A lysine on a surface loop is the most distinctive residue of this site on a bacterial oxidized purine nucleoside triphosphate hydrolase. The binder, an antibody Fv, reaches it with both its heavy chain (HC) and its light chain (LC). All structures and binding effects here are model predictions, and experiments might show something different.

Target: MNIKEYELRLVEPPRQVTITLLLRDHEILLAMKKRGFGSGKWNGVGGKAGQNETVLEAAVRETQEEICVVPKDLQHVGLITFYHPYSHDGQGFNQQVSVYLSRDWQGEPQETEEMRPQWFDLDAIPYHVMWWDDEIWLPLVLSGKKVLAAFMFDENEKIIDQIVEPVVDLN

Starting design: VH: QVQLVQSGAEVKKPGASVKVSCKASGYTSTLYFINWVRQAPGQGLEWMGDIFIGLGTTQYDKKFQGRVTMTRDTSISTAYMELSRLRSDDTAVYYCAREPIDGDGPTGMDVWGQGTTVTVSS VL: DIQMTQSPSFLSASVGDRVTITCRASQGVSNYLAWYQQKPEKAPKRLIYAASNLASGVPSRFSGSGSGTEFTLTISSLQPEDFATYYCQQYKGSTYTFGQGTKLEIK

Modelled complex:
């Protein structure tokens, strides 16, 4: 089964999730959970959108909560859907991630009880301690492109199909 | 249609305080900053500070730090700027201006209030 | 603070002329530069944002260019309604600043 075939079967929208990436000069801000599930991997800041907020509202809220800044400049640069059709005993688990860049913000990034931010040189992004898919789409975004993508995973969480498409507009 | 409507003109004595209101209409999101900008008679525009409506967090220009307080009441879509210990050189027109977070890059101040004249005289 | 310097401070021109106003920043502001038009007794109106983006409803005779430290507002064919004061403004970071303004009078 490929992504196009799986999409035809879906009756529920994917869970909405945000990632926000702060950029300055030649650096990108990544953050690591200090404890619990997902510790040990660098990621953008973000999380699930609540039922009573837009995805953009969630991106702003999560950025403030996790690293204490309010992004002034947000640009929607990626819409990436992750399909896990074999998880939850075959019921599936699907997430759609809205990726934002920010180059300007109110406040200064700070470590919180949950998250440790760190600046990385754009030439030294630690892909080997990030999620598998990041090295596929993140370079496109950093080159100034907007990306529409989907990744499908088998029962062992290995990528078995992907679609990655540079686009002019994500709306 | 987005509009910002400010409170009416004020006359104050030196040493007093003034509180200017800025009511937003035509949108329901709180993902925007209200900037406060003043203009003394015959002079240019001077940025005073901003407030993020979503959280009420503020930044003030150092010239006004300690004298200015910016607040908001989201239940009535209204932002406020209070300037204390007024002196004659605070006589100006005070503007509020919206700076939205719209997800499509930087916007500048896209909508301006009509201005509030504050006169400080003894 | 980032200082913004406009040139010229005053300009007199005829209807139909091409008018150019420049703005220099004391430090780089990337494309976080806007241009505003202000007529007497009125609030400013946004003309250009992000250095070169024309605001909705603004006539196409207005254009902006530049990045970093040097920026230009151009009116390609001046109209009678364009007499006003023009301000550049940087909005990078925590402190915003305006240029001192350029007063444009129509001959």
């Amino acid at each position: 089964m490929n992504i196009k075939e799986y999409e035809l079967r879906l009756v529920e929208p994917p869970r909405q999730v945000t990632i926000t990436l702060l950029l300055r000069d030649h650096e990108i801000l990544l953050a690591m959970k200090k404890r619990g599930f997902g510790s040990g991997k660098w990621n953008g800041v973000g999380g699930k959108a609540g039922q009573n907020e837009t995805v953009l509202e969630a991106a702003v809220r999560e950025t403030q909560e996790e690293i204490c800044v309010v992004p002034k400049d947000l640009q929607h640069v990626g819409l990436i859907t992750f399909y896990h059709p074999y998880s939850h005993d075959g019921q599936g688990f699907n997430q759609q991630v809205s990726v934002y860049l920010s180059r300007d913000w109110q406040g200064e990034p700070q470590e919180t009880e949950e998250m440790r931010p760190q600046w990385f040189d754009l030439d030294a992004i630690p892909y080997h301690v990030m999620w598998w898919d990041d090295e596929i789409w993140l370079p496109l975004v950093l080159s100034g492109k907007k990306v529409l993508a989907a990744f499908m995973f088998d029962e062992n969480e290995k990528i078995i199909d992907q679609i990655v498409e540079p686009v002019v507009d994500l709306n | 249609q987005v509009q910002l409507v400010q409170s009416g003109a004020e006359v104050k004595k030196p040493g007093a305080s003034v509180k200017v209101s800025c009511k937003a209409s035509g949108y329901t999101s709180t993902l925007y900053f209200i900037n406060w900008v003043r203009q003394a008679p015959g002079q240019g525009l001077e940025w005073m500070g901003d407030i993020f409506i979503g959280l009420g967090t503020t930044q003030y220009d150092k010239k006004f730090q300690g004298r200015v307080t910016m607040t908001r009441d989201t239940s009535i879509s209204t932002a406020y700027m209070e300037l204390s210990r007024l002196r004659s050189d605070d006589t100006a027109v005070y503007y509020c201006a919206r700076e939205p977070i719209d997800g499509d890059g930087p916007t500048g101040m896209d909508v301006w209030g009509q201005g509030t004249t504050v006169t400080v005289s003894s | 603070d980032i200082q913004m310097t406009q040139s010229p401070s005053f300009l007199s021109a005829s209807v139909g002329d091409r008018v150019t106003i420049t703005c220099r920043a004391s430090q780089g502001v990337s494309n976080y530069l806007a241009w505003y038009q202000q007529k007497p007794e009125k609030a400013p109106k946004r003309l250009i944002y992000a250095a070169s983006n024309l605001a909705s409803g603004v006539p196409s005779r207005f254009s902006g260019s530049g990045s970093g430290t040097e920026f230009t507002l151009t009116i390609s064919s001046l109209q009678p309604e364009d007499f006003a004061t023009y301000y550049c403004q940087q909005y990078k970071g925590s402190t915003y600043t305006f240029g001192q303004g350029t007063k444009l009078e129509i001959k």

Numbering is sequential along each chain, and residues without HC or LC belong to the target. At the start, that lysine, K72, packs against HC F33, forms a salt bridge with HC D50, and hydrogen-bonds to LC Y96 and the LC G93 backbone. HC L31, HC F52 and HC I101 gather around V60 on a neighboring helix.

## Variant 1: HC T58A

HC T58A is predicted to be tolerated but brings no gain, so the start remains the working design. Either residue only grazes Q106, which suggests that the threonine contributes little.

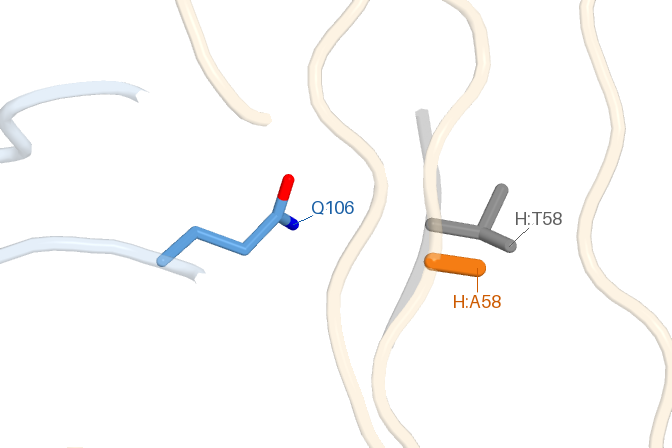
HC T58A beside Q106, with the old side chain gray, the new one orange and target residues blue. The close-ups each come from a single predicted structure, whose polar contacts are dashed; the text follows the consensus of the predictions, so the two can differ.

## Variant 2: HC G105S

With HC G105S, the modelled interaction gets stronger, and the swap is kept. The glycine's backbone hydrogen bond to L74 disappears, and serine makes no lasting contact. The HC D102 backbone bonds to L74 instead, HC I101 moves from L74 to K72, and the HC D50 salt bridge is lost. The benefit probably comes from a rearranged CDR-H3 loop.

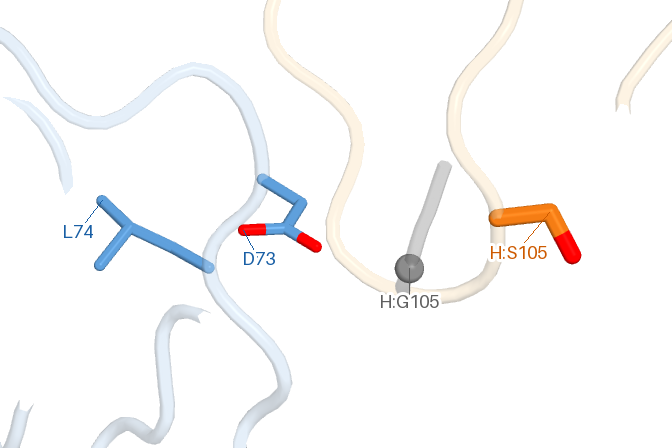
HC G105S with D73 and L74.

## Variant 3: HC G103D and LC Y32K

Together, HC G103D and LC Y32K underperform in silico and are dropped. HC position 103 loses a backbone hydrogen bond to Q75. The new lysine forms salt bridges with D73 and D104, but gives up the tyrosine's packing against D104 and its bond to the R103 backbone. This variant alone cannot separate the two effects.

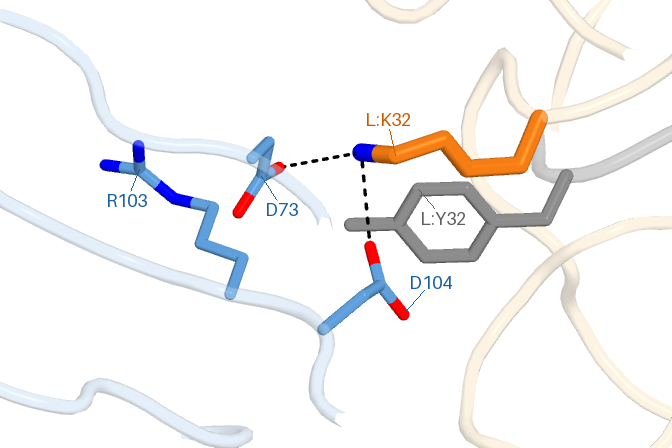
LC Y32K with D73, R103 and D104.

## Variant 4: LC Y96L

The calculation disfavors LC Y96L. Tyrosine both hydrogen-bonds to K72 and rests against it, whereas leucine, shorter and without a hydroxyl, hardly reaches it. The LC Y91 backbone also loses its bond to K72, so a poorly held lysine is the likely cost.

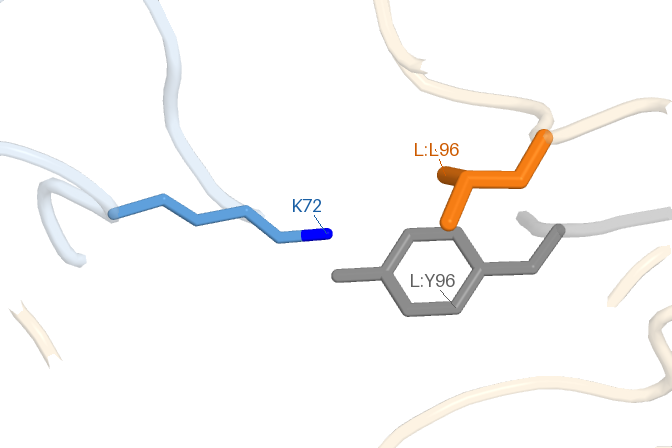
LC Y96L beside K72.

## Variant 5: LC G93M

LC G93M is inferior by the score. The glycine backbone hydrogen-bonds to K72 and D104, while methionine merely brushes D104. The bonds from LC Y91 to K72 and LC S94 to G107 also vanish, suggesting that the swap disturbs much of CDR-L3.

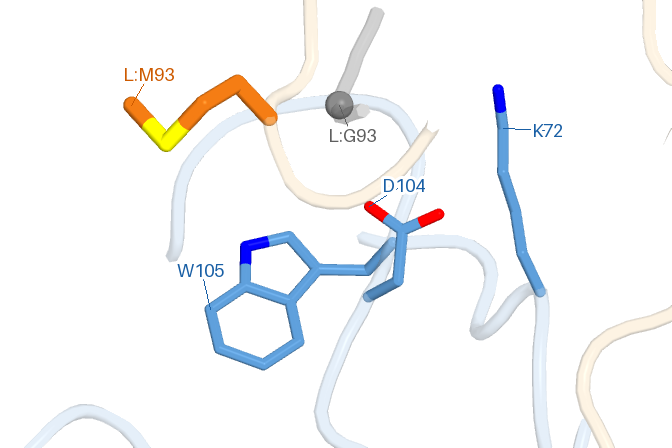
LC G93M with K72, D104 and W105.

## Variant 6: HC G103D

Alone, HC G103D leaves the modelled interaction about the same and is not kept. The backbone bond to Q75 gives way to glancing contact with L74, Q75 and H76 at no evident cost. This points to LC Y32K as the liability in variant 3, despite its salt bridges.

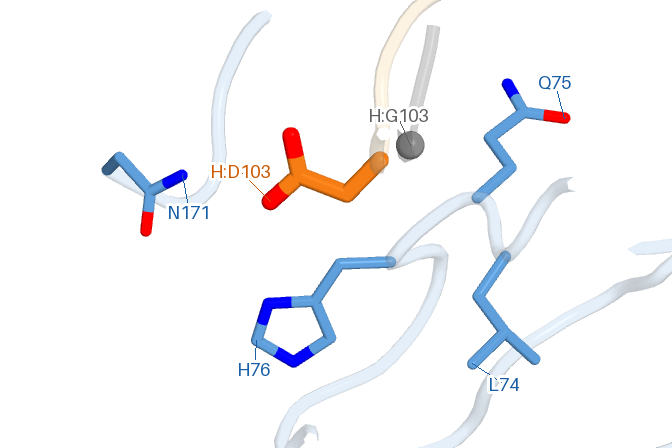
HC G103D with L74, Q75, H76 and N171.

## Variant 7: LC G93A

LC G93A is predicted to be damaging. Alanine keeps none of the glycine's bonds to K72 and D104, and those from LC Y91 and LC S94 go again. New salt bridges from HC D50 and HC E99 to K72 do not compensate. Since even a methyl group hurts, the loop probably needs glycine's small size or backbone freedom.

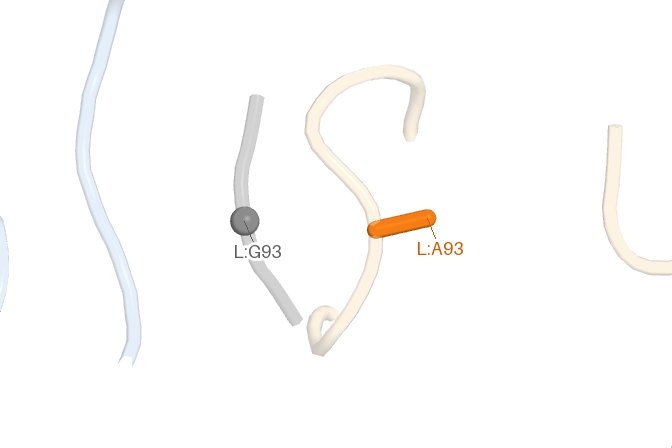
LC G93A, with the old binder laid onto the new pose and no target residue near enough to draw.

## Variant 8: HC D102T

HC D102T outperforms the working design in silico and is carried forward. Aspartate bonded to L74 through its backbone, while threonine only skims L56. The gain may be indirect, as LC Y32 now packs against D73 and hydrogen-bonds to it.

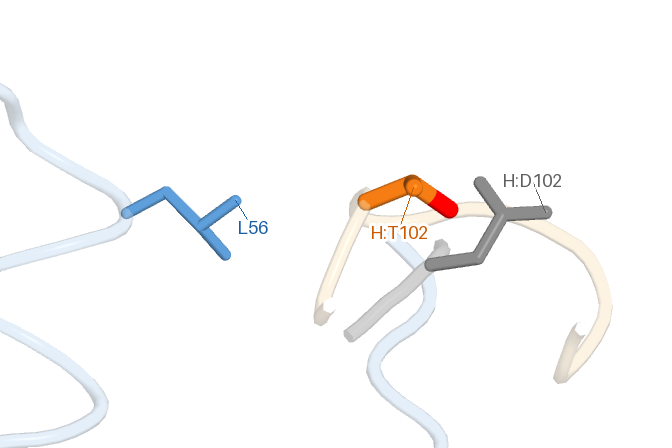
HC D102T near L56.

## Variant 9: HC F33Y

The modelled interaction gets much weaker with HC F33Y. Phenylalanine nestles among V70, K72 and Q106. Tyrosine hydrogen-bonds to the V70 and P71 backbones but packs only against K72, and LC Y91 and LC S94 lose their bonds. Making room for the hydroxyl may push the light chain out of position.

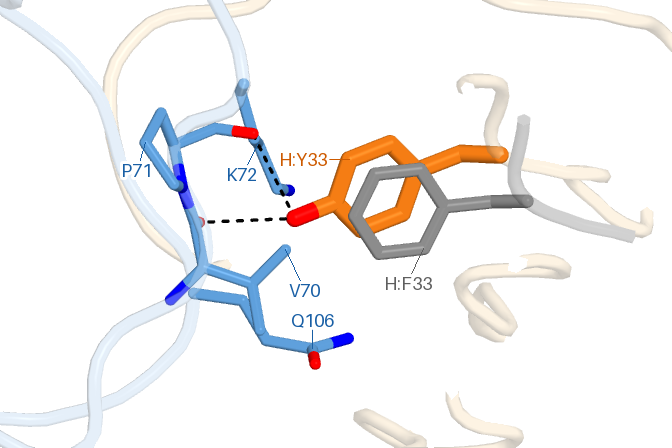
HC F33Y among V70, P71, K72 and Q106.

## Variant 10: HC G54Y

HC G54Y is favored by the calculation and joins the working design. Where glycine had no stable contact, tyrosine lies against E57 and hydrogen-bonds to E53, plausibly by extending the interface along the helix. Elsewhere, HC E99 gains a salt bridge to K72, while LC Y32 lets go of D73.

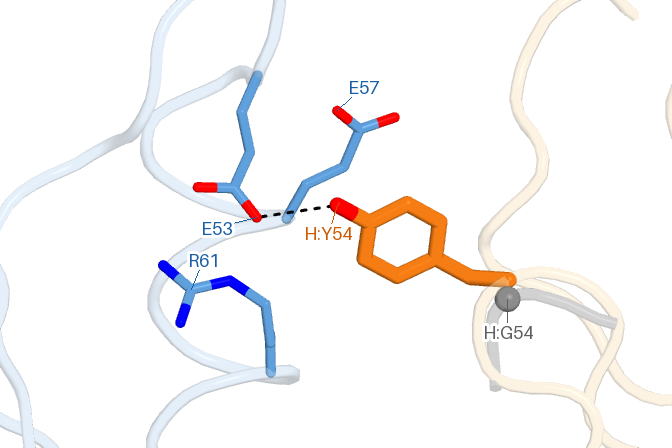
HC G54Y with E53, E57 and R61.

## Variant 11: HC G103D in a new background

Here HC G103D is neutral by the score, so glycine stays. Both residues make only faint contact with L74 and Q75, and the added charge finds no partner.

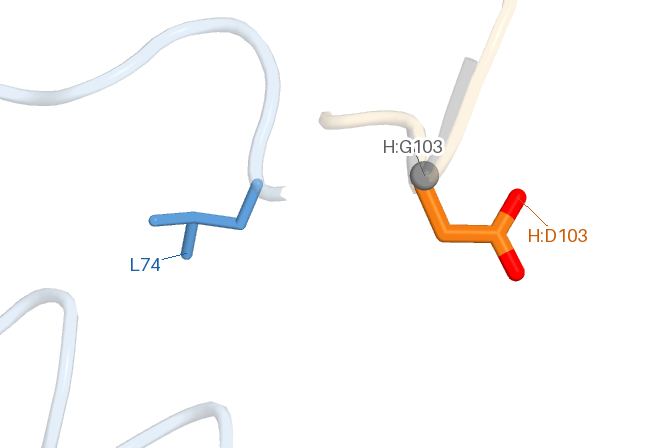
HC G103D beside L74.

## Variant 12: HC F52L and HC G103V

Combining HC F52L with HC G103V is predicted to be advantageous, and both are kept. Valine packs against L56 and Y100, a hydrophobic patch that glycine left unused. Leucine retains the phenylalanine's contact with V70 but leaves V60, which HC L31 and HC L55 now cover. Better nonpolar packing is a reasonable explanation, though neither swap is tested alone.

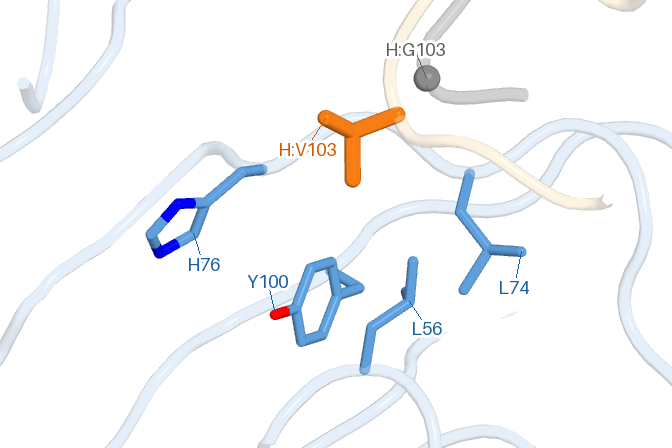
HC G103V with L56, L74, H76 and Y100.

## Variant 13: HC D50Y

HC D50Y performs on a par with the working design in silico and is not adopted. A hydrogen bond to Q106 becomes ring packing, while HC Q59 makes the opposite exchange. The changes appear to cancel.

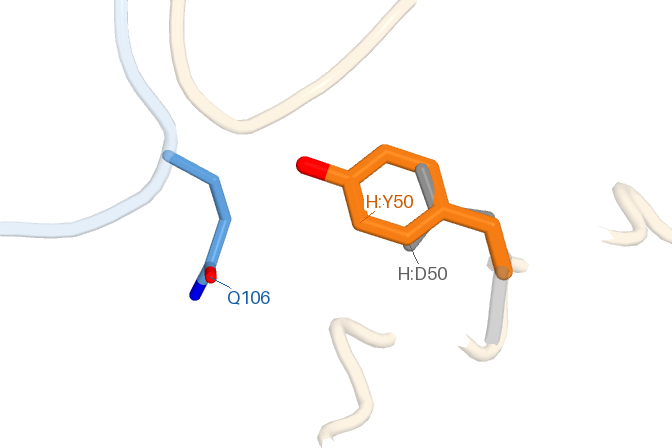
HC D50Y beside Q106.

## Variant 14: LC K92F and LC S94L

The pair LC K92F and LC S94L is strongly disfavored by the calculation. Phenylalanine packs against D104, which the lysine scarcely touched. Leucine meets Q106 but lacks the serine's hydrogen bond to the G107 backbone, and LC Y91 releases K72. Added bulk seems a poor substitute for these polar contacts, though the loss cannot be assigned to either swap.

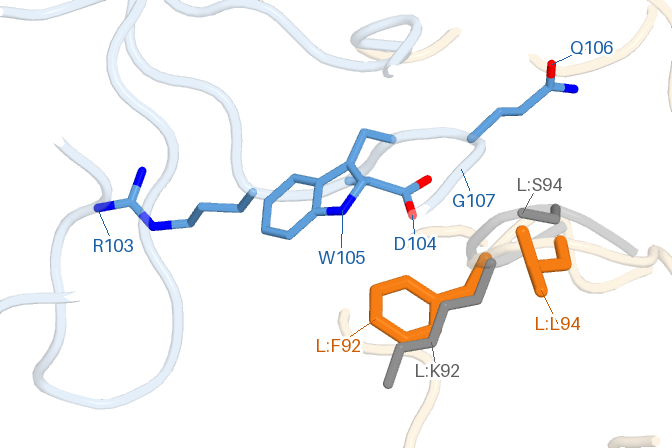
LC K92F and LC S94L with R103, D104, W105, Q106 and G107.

## What the predictions favor

The best design overall is variant 12, far superior to the start by the score and with a confidently predicted interface. It carries HC F52L, HC G54Y, HC D102T, HC G103V and HC G105S.

Final design: VH: QVQLVQSGAEVKKPGASVKVSCKASGYTSTLYFINWVRQAPGQGLEWMGDILIYLGTTQYDKKFQGRVTMTRDTSISTAYMELSRLRSDDTAVYYCAREPITVDSPTGMDVWGQGTTVTVSS VL: DIQMTQSPSFLSASVGDRVTITCRASQGVSNYLAWYQQKPEKAPKRLIYAASNLASGVPSRFSGSGSGTEFTLTISSLQPEDFATYYCQQYKGSTYTFGQGTKLEIK

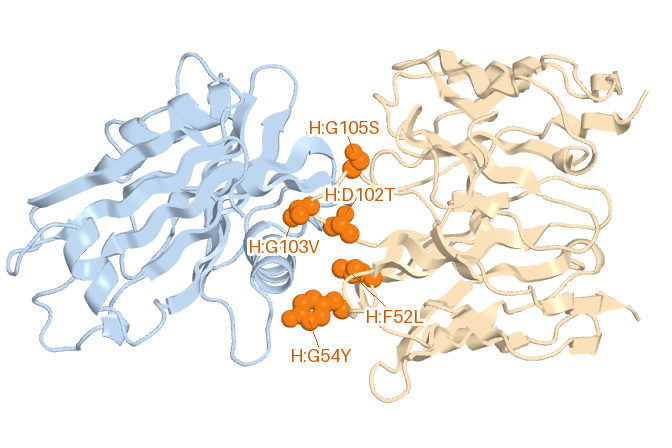
The whole final complex, with the target pale blue, the binder pale orange and side chains that differ from the start as orange spheres.

Around K72, the predictions favor a precise fit: phenylalanine at HC 33, tyrosine at LC 96 and glycine at LC 93, with the LC Y91 backbone bonded to the lysine. Variants with paired swaps also suggest keeping tyrosine at LC 32 against D73 and D104, and serine at LC 94 for G107.

Along the helix and beside it, they favor nonpolar side chains at HC 31, 52, 55, 101 and 103 over L56, V60, V70 and Y100, plus a tyrosine at HC 54 reaching E53 and E57. Threonine at HC 102 and serine at HC 105 appear to help indirectly, while HC 50 and HC 58 tolerate the swaps tried.

The changes to avoid are a hydroxyl on HC F33, a side chain at LC 93, and the replacement of CDR-L3 hydrogen bonds with hydrophobic bulk. In these models, new salt bridges do not make up for disturbing the light chain's hold on K72.